Antibody Fv substitutions against a DUF4911 domain-containing protein

Target, the DUF4911 domain-containing protein of Veillonella intestinalis: MDESYVYFKISPTHTNYVNRILEGYEYLGVMTTLQRAEGLCMVRSTFDTAPLVRQVLGSLDIELTFLEVDQIHDF

Starting Fv, numbered sequentially along each chain: VH: QVQLQESGPGLVKPSETLSLTCTVSGYSITKFGRWNWIRQPFGKGLEWMGYINSEGDTIFNPSLKNRVTISRDTSKNQFSLKLSSVTAADTAVYYCARSTNLNYFPYWGQGTTVTVSS VL: DIQMTQSPSSLSASVGDRVTITCRASQDISYELNWYQQKPGKAPKLLIYYASNLESGVPSRFSGSGSGTDYTFTISSLQPEDIATYFCQQGYRLPLTFGGGTKLEIK

This is the structural model for those sequences.
Amino acid sequence: MDESYVYFKISPTHTNYVNRILEGYEYLGVMTTLQRAEGLCMVRSTFDTAPLVRQVLGSLDIELTFLEVDQIHDF
Amino acid sequence: QVQLQESGPGLVKPSETLSLTCTVSGYSITKFGRWNWIRQPFGKGLEWMGYINSEGDTIFNPSLKNRVTISRDTSKNQFSLKLSSVTAADTAVYYCARSTNLNYFPYWGQGTTVTVSS
Amino acid sequence: DIQMTQSPSSLSASVGDRVTITCRASQDISYELNWYQQKPGKAPKLLIYYASNLESGVPSRFSGSGSGTDYTFTISSLQPEDIATYFCQQGYRLPLTFGGGTKLEIK
């Protein structure tokens, strides 16, 4: 019940970089690639940690677009 | 550091196309960032119009998407707004602004007033 | 679209007063709420980003808080130079949307 997913899109060339950034933080969880060619990714988080995940990802100096669950079906 | 400056005609006739340019200095528009247009009718709230990102991809406010085009000239470090078929309702101050992936705006141009009038 | 409801629309207070402005989003925006100050004839100036982070160079009397749909902006001790209109803005989902503004005056 306390699960909150963070969906985002990046260039597939950045997937390893983003994963390593997330691994460097306590409490943030593991990135899953949902559609490799499209760069569609997800982090399984909690209600309390999802904002931290978004803040970390959103602060990266790469193009990254956050998605909601109703937007992931377009991929 | 990053500075943005709007330019373009202050008066546009109804049914014509409003065209504005934002000149960016102190930062390349091809580097990470989103380059936005935001407008404000006099005495009213702010409306986000859309952006072009560092890769040249554009996203527009759905309420305006059929009339809005945003483009860039990377050799001049500029990005531009075109708004077609203007009416008096498009009279506003137009701002260019830079945002990041979290979509907040630390950098704004000074704004330019565009009046739509016969 | 996410609607931002800002209150009050206008406010009059004395120098030294604590001022509070609220912003409610039509859905959860996960702390992606920003606050701007706009003085007449000027572009908006970012004060607070990501609900509670103070932008560089902004006086510490300004602060923000909140979560989910409900966010609060506070000036702990109002100064004469704080006369302005204040706006909230959500960055969570496109199209980006702004609150209607709060015009703050010194009485």

All structures and binding effects described here were predicted by computation, and none was measured in a laboratory.

1. Light Asp28→Asn changed a residue that only grazed target Phe47. Predicted affinity was essentially unchanged, and the starting design remained the current lead. The asparagine made no lasting contact, suggesting that the charge mattered little here.

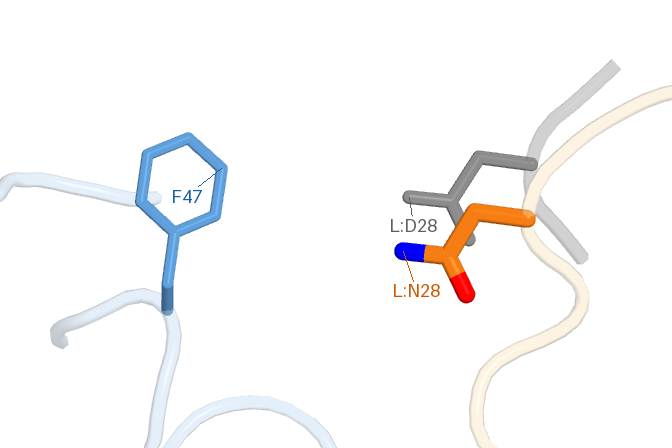
Light Asp28→Asn is shown near target Phe47, with the old side chain gray, the new one orange and the target blue. Throughout, dashed lines are the polar contacts of just the one model drawn; the description keeps to bonds found in a majority of the models.

2. Heavy Phe32→Pro, light Glu32→Phe and light Arg93→Ser were combined. Heavy Phe32 had rested on target Asp61, Ile62 and Glu63, and light Glu32 had formed a salt bridge with target Arg54. Light Arg93 had touched target Glu68 and paired with target Asp70. Predicted affinity fell sharply, and the mutant was dropped. It could not be placed reliably on the target, and no single substitution could be blamed.

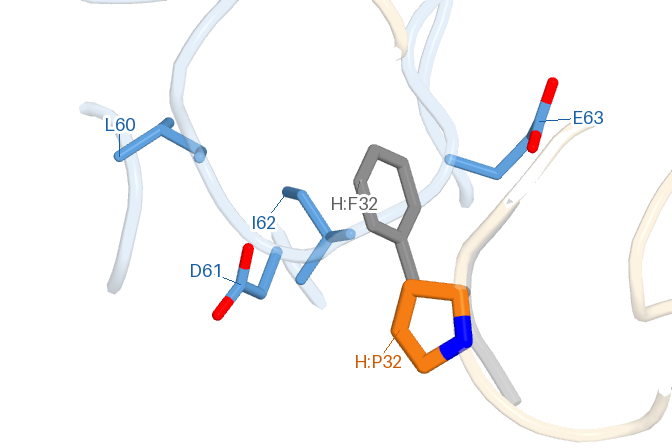
Heavy Phe32→Pro is overlaid on the earlier design's pose, beside target Leu60, Asp61, Ile62 and Glu63.

3. Light Ser30→Asp was paired with light Tyr50→Val. The serine had brushed target Pro51 and Arg54, while the tyrosine had hydrogen-bonded to the backbone of target Pro51 and lain against target Gln55. Predicted binding was weaker, so the current lead stood. The binding geometry was uncertain, but valine may have been too short to cover the same helical surface.

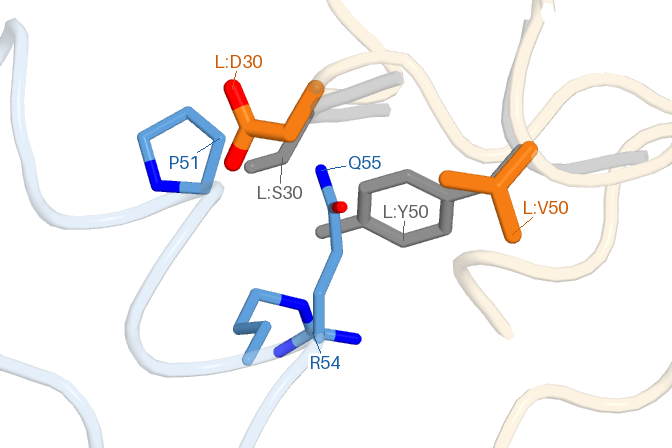
Light Tyr50→Val and Ser30→Asp appear with target Pro51, Arg54 and Gln55.

4. Light Glu32→Phe, on its own, replaced the salt-bridge partner of target Arg54. Predicted affinity rose, and this mutant became the current lead. The ring lay against target Arg54 and Phe66. Elsewhere, light Asn53 gained a hydrogen bond to target Gln55, and light Tyr92 lost contact with target Arg54. Arginine offers a flat face and an aliphatic stem as well as a charge, and covering it together with a neighboring aromatic probably outweighed the lost ion pair.

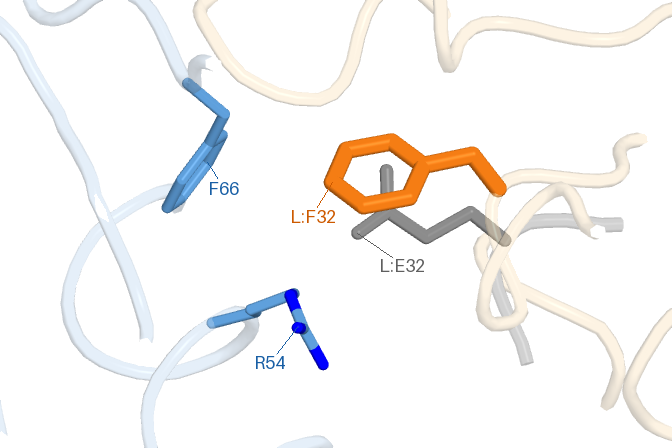
Light Glu32→Phe is shown with target Arg54 and Phe66.

5. Light Ser30→Phe and light Tyr92→Asn came next. The serine had scarcely reached target Arg54, and the tyrosine had both leaned on and hydrogen-bonded to target Glu68. Predicted binding was stronger, and both substitutions were carried forward. Light Phe30 covered target Arg54 and Glu68, while light Asn92 kept the hydrogen bond. Light Arg93 shifted its packing from target Glu68 to Gln71. The new ring may have supplied the gain, although neither substitution was tested alone.

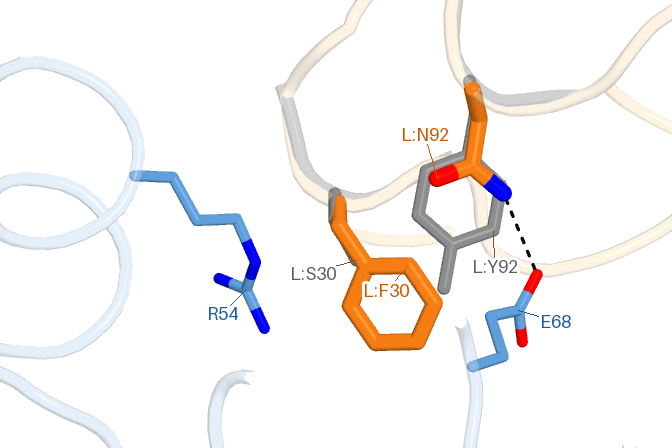
Light Ser30→Phe and Tyr92→Asn appear beside target Arg54 and Glu68.

6. Heavy Leu102→Thr accompanied light Arg93→Gln. The leucine had sat against target Gly58, and the arginine had formed salt bridges with target Glu68 and Asp70 while touching Gln71. Predicted affinity fell steeply, and neither was kept. No dependable pose emerged. Losing the positive charge beside an acidic patch, the nonpolar cover over glycine, or both could account for the fall.

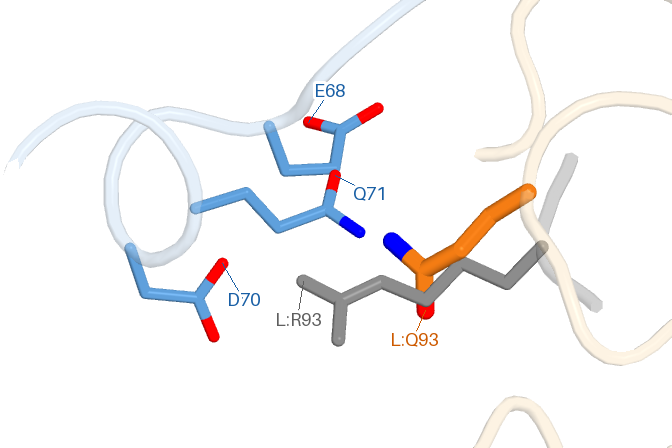
Light Arg93→Gln is shown with target Glu68, Asp70 and Gln71.

7. Heavy Asn101→Ile altered a CDR-H3 residue that had touched target Gly58 and Leu64 and hydrogen-bonded to the backbone of target Leu60, Ile62 and Leu64. Predicted binding was far weaker, and the current lead was retained. The mutant had no trustworthy placement. An amide can both donate and accept hydrogen bonds, whereas an isoleucine side chain can do neither, so the target loop probably lost its polar partner.

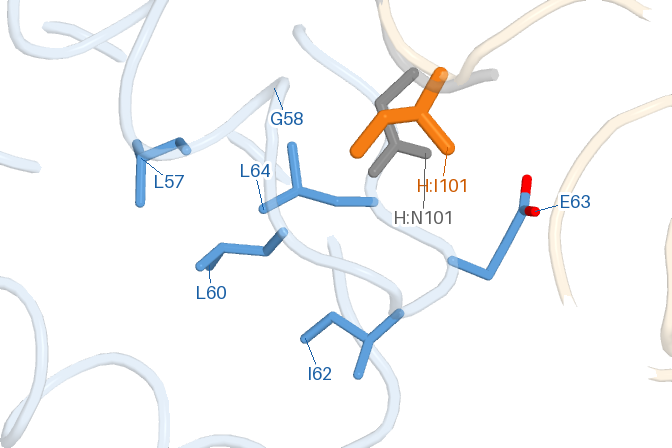
Heavy Asn101→Ile is overlaid on the earlier design's pose, among target Leu57, Gly58, Leu60, Ile62, Glu63 and Leu64.

8. Light Tyr31→Met and light Tyr50→Phe changed residues that both rested on target Pro51. Light Tyr50 had also hydrogen-bonded to that proline's backbone and touched target Gln55. Predicted affinity rose, making this the current lead. Light Met31 kept the proline contact, and light Phe50 lay across target Pro51, Arg54 and Gln55. The hydroxyl's hydrogen bond thus seemed dispensable, though the gain could have come from either position.

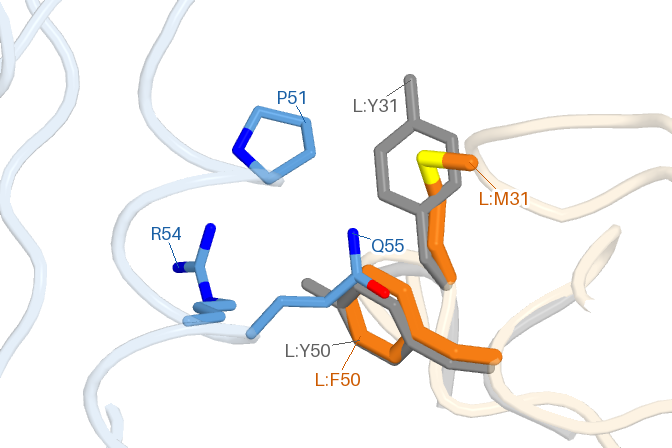
Light Tyr50→Phe and Tyr31→Met appear with target Pro51, Arg54 and Gln55.

9. Heavy Asn101→Leu was combined with the reversion light Phe50→Tyr. The asparagine had bonded to the target loop's backbone, and the phenylalanine had covered target Pro51, Arg54 and Gln55. With much weaker predicted binding, the mutant was discarded. Its pose was unresolved. Earlier leads had tolerated the tyrosine, so replacing the amide with another hydrocarbon was the likelier cause.

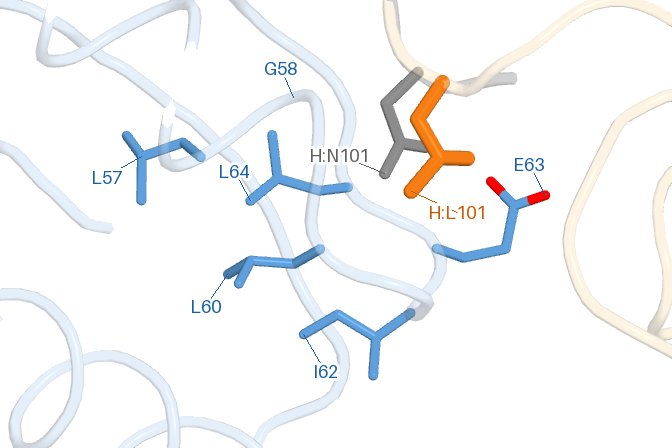
Heavy Asn101→Leu is overlaid on the earlier design's pose, among target Leu57, Gly58, Leu60, Ile62, Glu63 and Leu64.

10. Light Asp28→Asn was tried on the current lead, where the aspartate had no persistent target contact. Predicted affinity stayed about level, and the substitution was not adopted. The asparagine hydrogen-bonded to target Glu3, while heavy Asn53 lost contact with target Glu63. These changes may have been minor or may have offset each other.

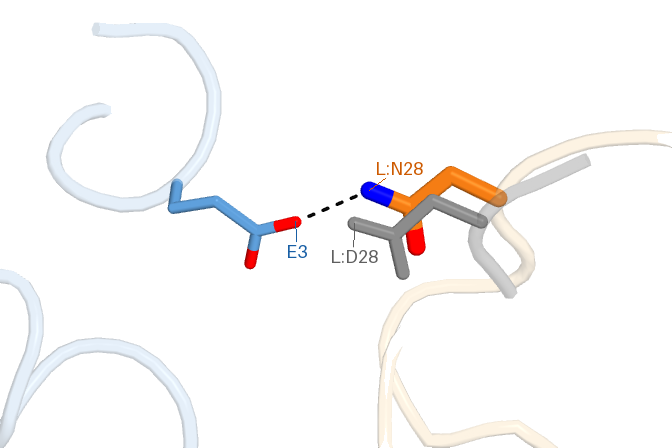
Light Asp28→Asn is shown beside target Glu3.

11. Heavy Arg34→Gln came with light Phe50→His. The arginine had formed a salt bridge with target Glu63 and a hydrogen bond to the backbone of target Leu64. The phenylalanine had spanned target Pro51, Arg54 and Gln55. A large fall in predicted affinity left the current lead in place. No reliable complex was obtained, but the lost charge and the more polar ring could each have contributed.

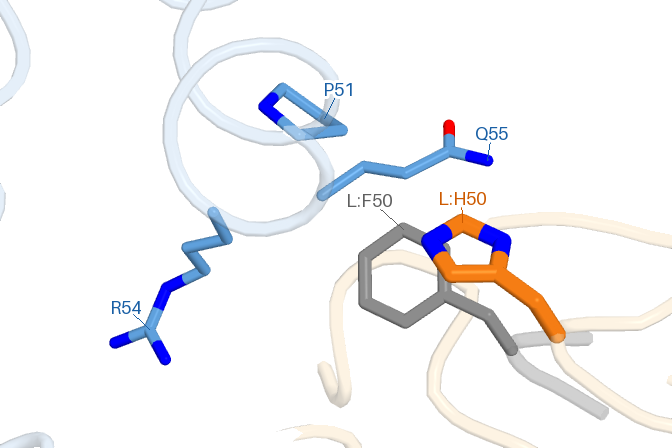
Light Phe50→His appears with target Pro51, Arg54 and Gln55.

12. Heavy Pro106→Asp changed a CDR-H3 residue with no stable target contact. Predicted binding was about the same, and the current lead stood. The aspartate did not engage the target either, which probably explained the tolerance.

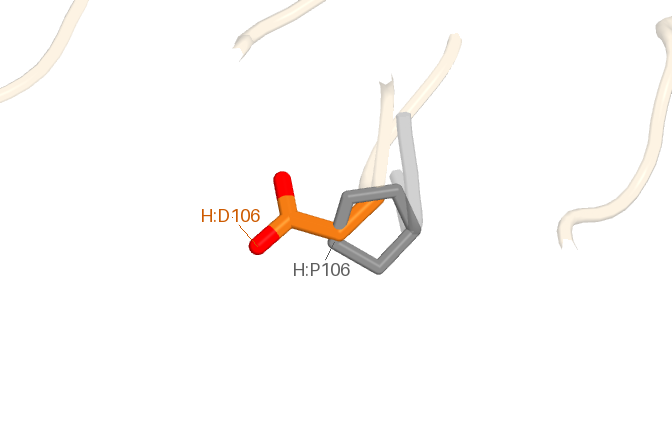
Heavy Pro106→Asp is shown with no target residue near enough to draw.

13. Heavy Arg34→Asn and light Asn53→Tyr were made together. The arginine had held target Glu63 and the Leu64 backbone, and the asparagine had hydrogen-bonded to target Gln55. Predicted binding was far weaker, and both were set aside. Heavy Asn34 hardly reached target Glu63, and light Tyr53 met target Gln55 without a hydrogen bond. A new hydrogen bond from heavy Ser54 to target Glu63 apparently could not compensate for these losses.

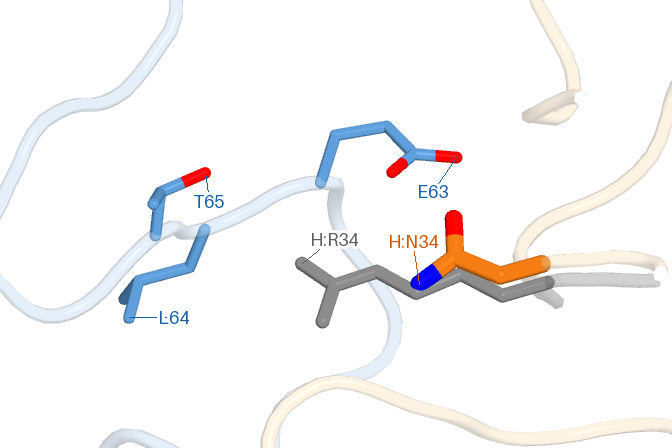
Heavy Arg34→Asn is shown with target Glu63, Leu64 and Thr65.

14. Heavy Ser54→Gly was paired with light Phe32→Trp. The serine had no regular target partner, whereas the phenylalanine had nestled against target Arg54 and Phe66. Predicted affinity fell greatly, so the current lead was kept. The mutant's placement was uncertain. Tryptophan may have been too bulky, or glycine may have loosened CDR-H2.

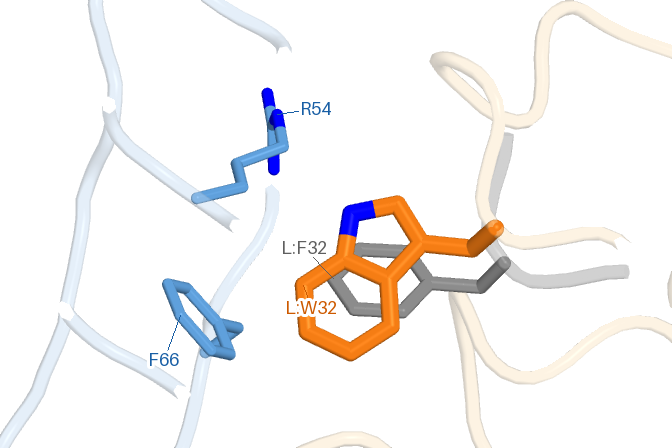
Light Phe32→Trp appears beside target Arg54 and Phe66.

15. Heavy Thr100→Asn, heavy Pro106→Asp and light Asp28→Asn replaced residues that all lacked lasting target contacts. Predicted affinity rose, and the mutant became the current lead. Light Asn28 again hydrogen-bonded to target Glu3, while neither new heavy residue engaged the target. The latter two substitutions had each been neutral alone, pointing to heavy Asn100 or to the combination. The contacts did not explain the gain.

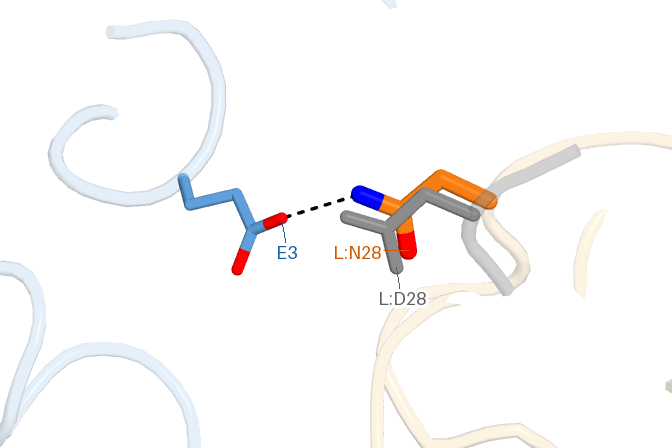
Light Asp28→Asn is shown with target Glu3.

16. Light Phe30→Lys and light Phe50→Trp were combined. The first ring had touched target Glu3, Arg54 and Glu68, and the second target Pro51, Arg54 and Gln55. Predicted binding was weaker, and neither was retained. Light Lys30 formed a salt bridge with target Glu68 but sat near the like charge of target Arg54. Light Trp50 touched target Arg54 and Gln55, but neither it nor light Met31 held target Pro51. Light Asn53 also lost its hydrogen bond to target Gln55, and light Arg93 its salt bridge to target Glu68. Charge repulsion and the larger ring may both have disturbed the fit.

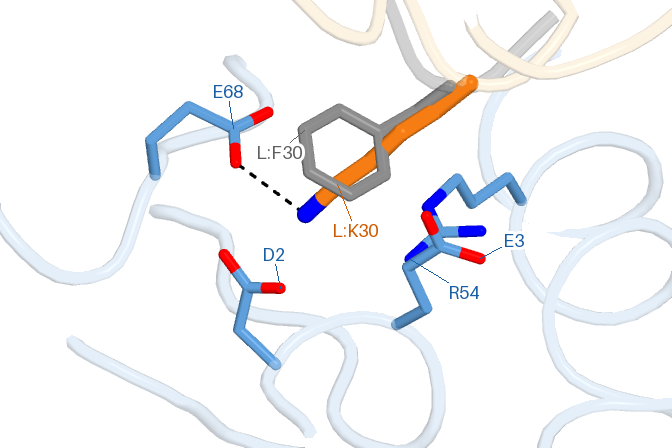
Light Phe30→Lys appears with target Asp2, Glu3, Arg54 and Glu68.

The best design overall was mutant 15, with far stronger predicted binding than the start. It carried heavy Asn100 and Asp106, and light Asn28, Phe30, Met31, Phe32, Phe50 and Asn92.

Final sequence: VH: QVQLQESGPGLVKPSETLSLTCTVSGYSITKFGRWNWIRQPFGKGLEWMGYINSEGDTIFNPSLKNRVTISRDTSKNQFSLKLSSVTAADTAVYYCARSNNLNYFDYWGQGTTVTVSS VL: DIQMTQSPSSLSASVGDRVTITCRASQNIFMFLNWYQQKPGKAPKLLIYFASNLESGVPSRFSGSGSGTDYTFTISSLQPEDIATYFCQQGNRLPLTFGGGTKLEIK

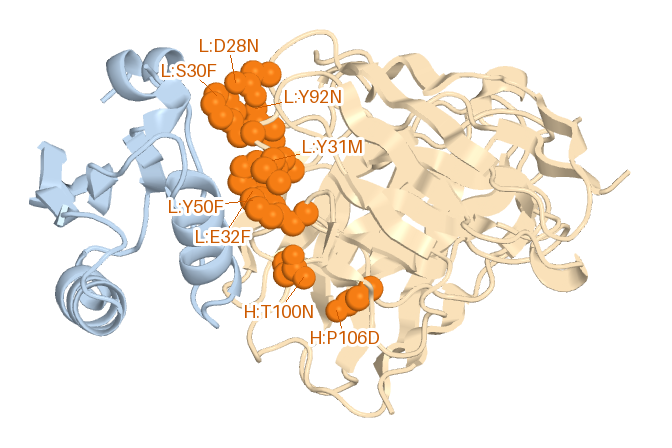
The final complex is shown with the target pale blue, the binder pale orange and the side chains that differ from the start as orange spheres.

Along the target loop from Leu60 to Leu64, the predictions favored specific polar partners: an amide at heavy 101 for the backbone, and a long, positive arginine at heavy 34 for target Glu63. Heavy Phe32 and Leu102 supplied the surrounding packing, and light Arg93 matched the acidic target Glu68 and Asp70. Every mutant that altered one of these binder residues had far weaker predicted binding, although only heavy Asn101 was tested alone.

Around the target helix bearing Pro51, Arg54 and Gln55, the predictions favored phenylalanines at light 30, 32 and 50, with the clearest evidence at light 32. Light Met31 sat alongside them, and asparagines at light 28, 53 and 92 hydrogen-bonded to target Glu3, Gln55 and Glu68, respectively.

The predictions argued against hydrophobic replacements for heavy Asn101. With less certainty, since the substitutions came in combinations, they also disfavored neutral residues at heavy 34 or light 93, either charge at light 30, tryptophan at light 32 or 50, and valine or histidine at light 50.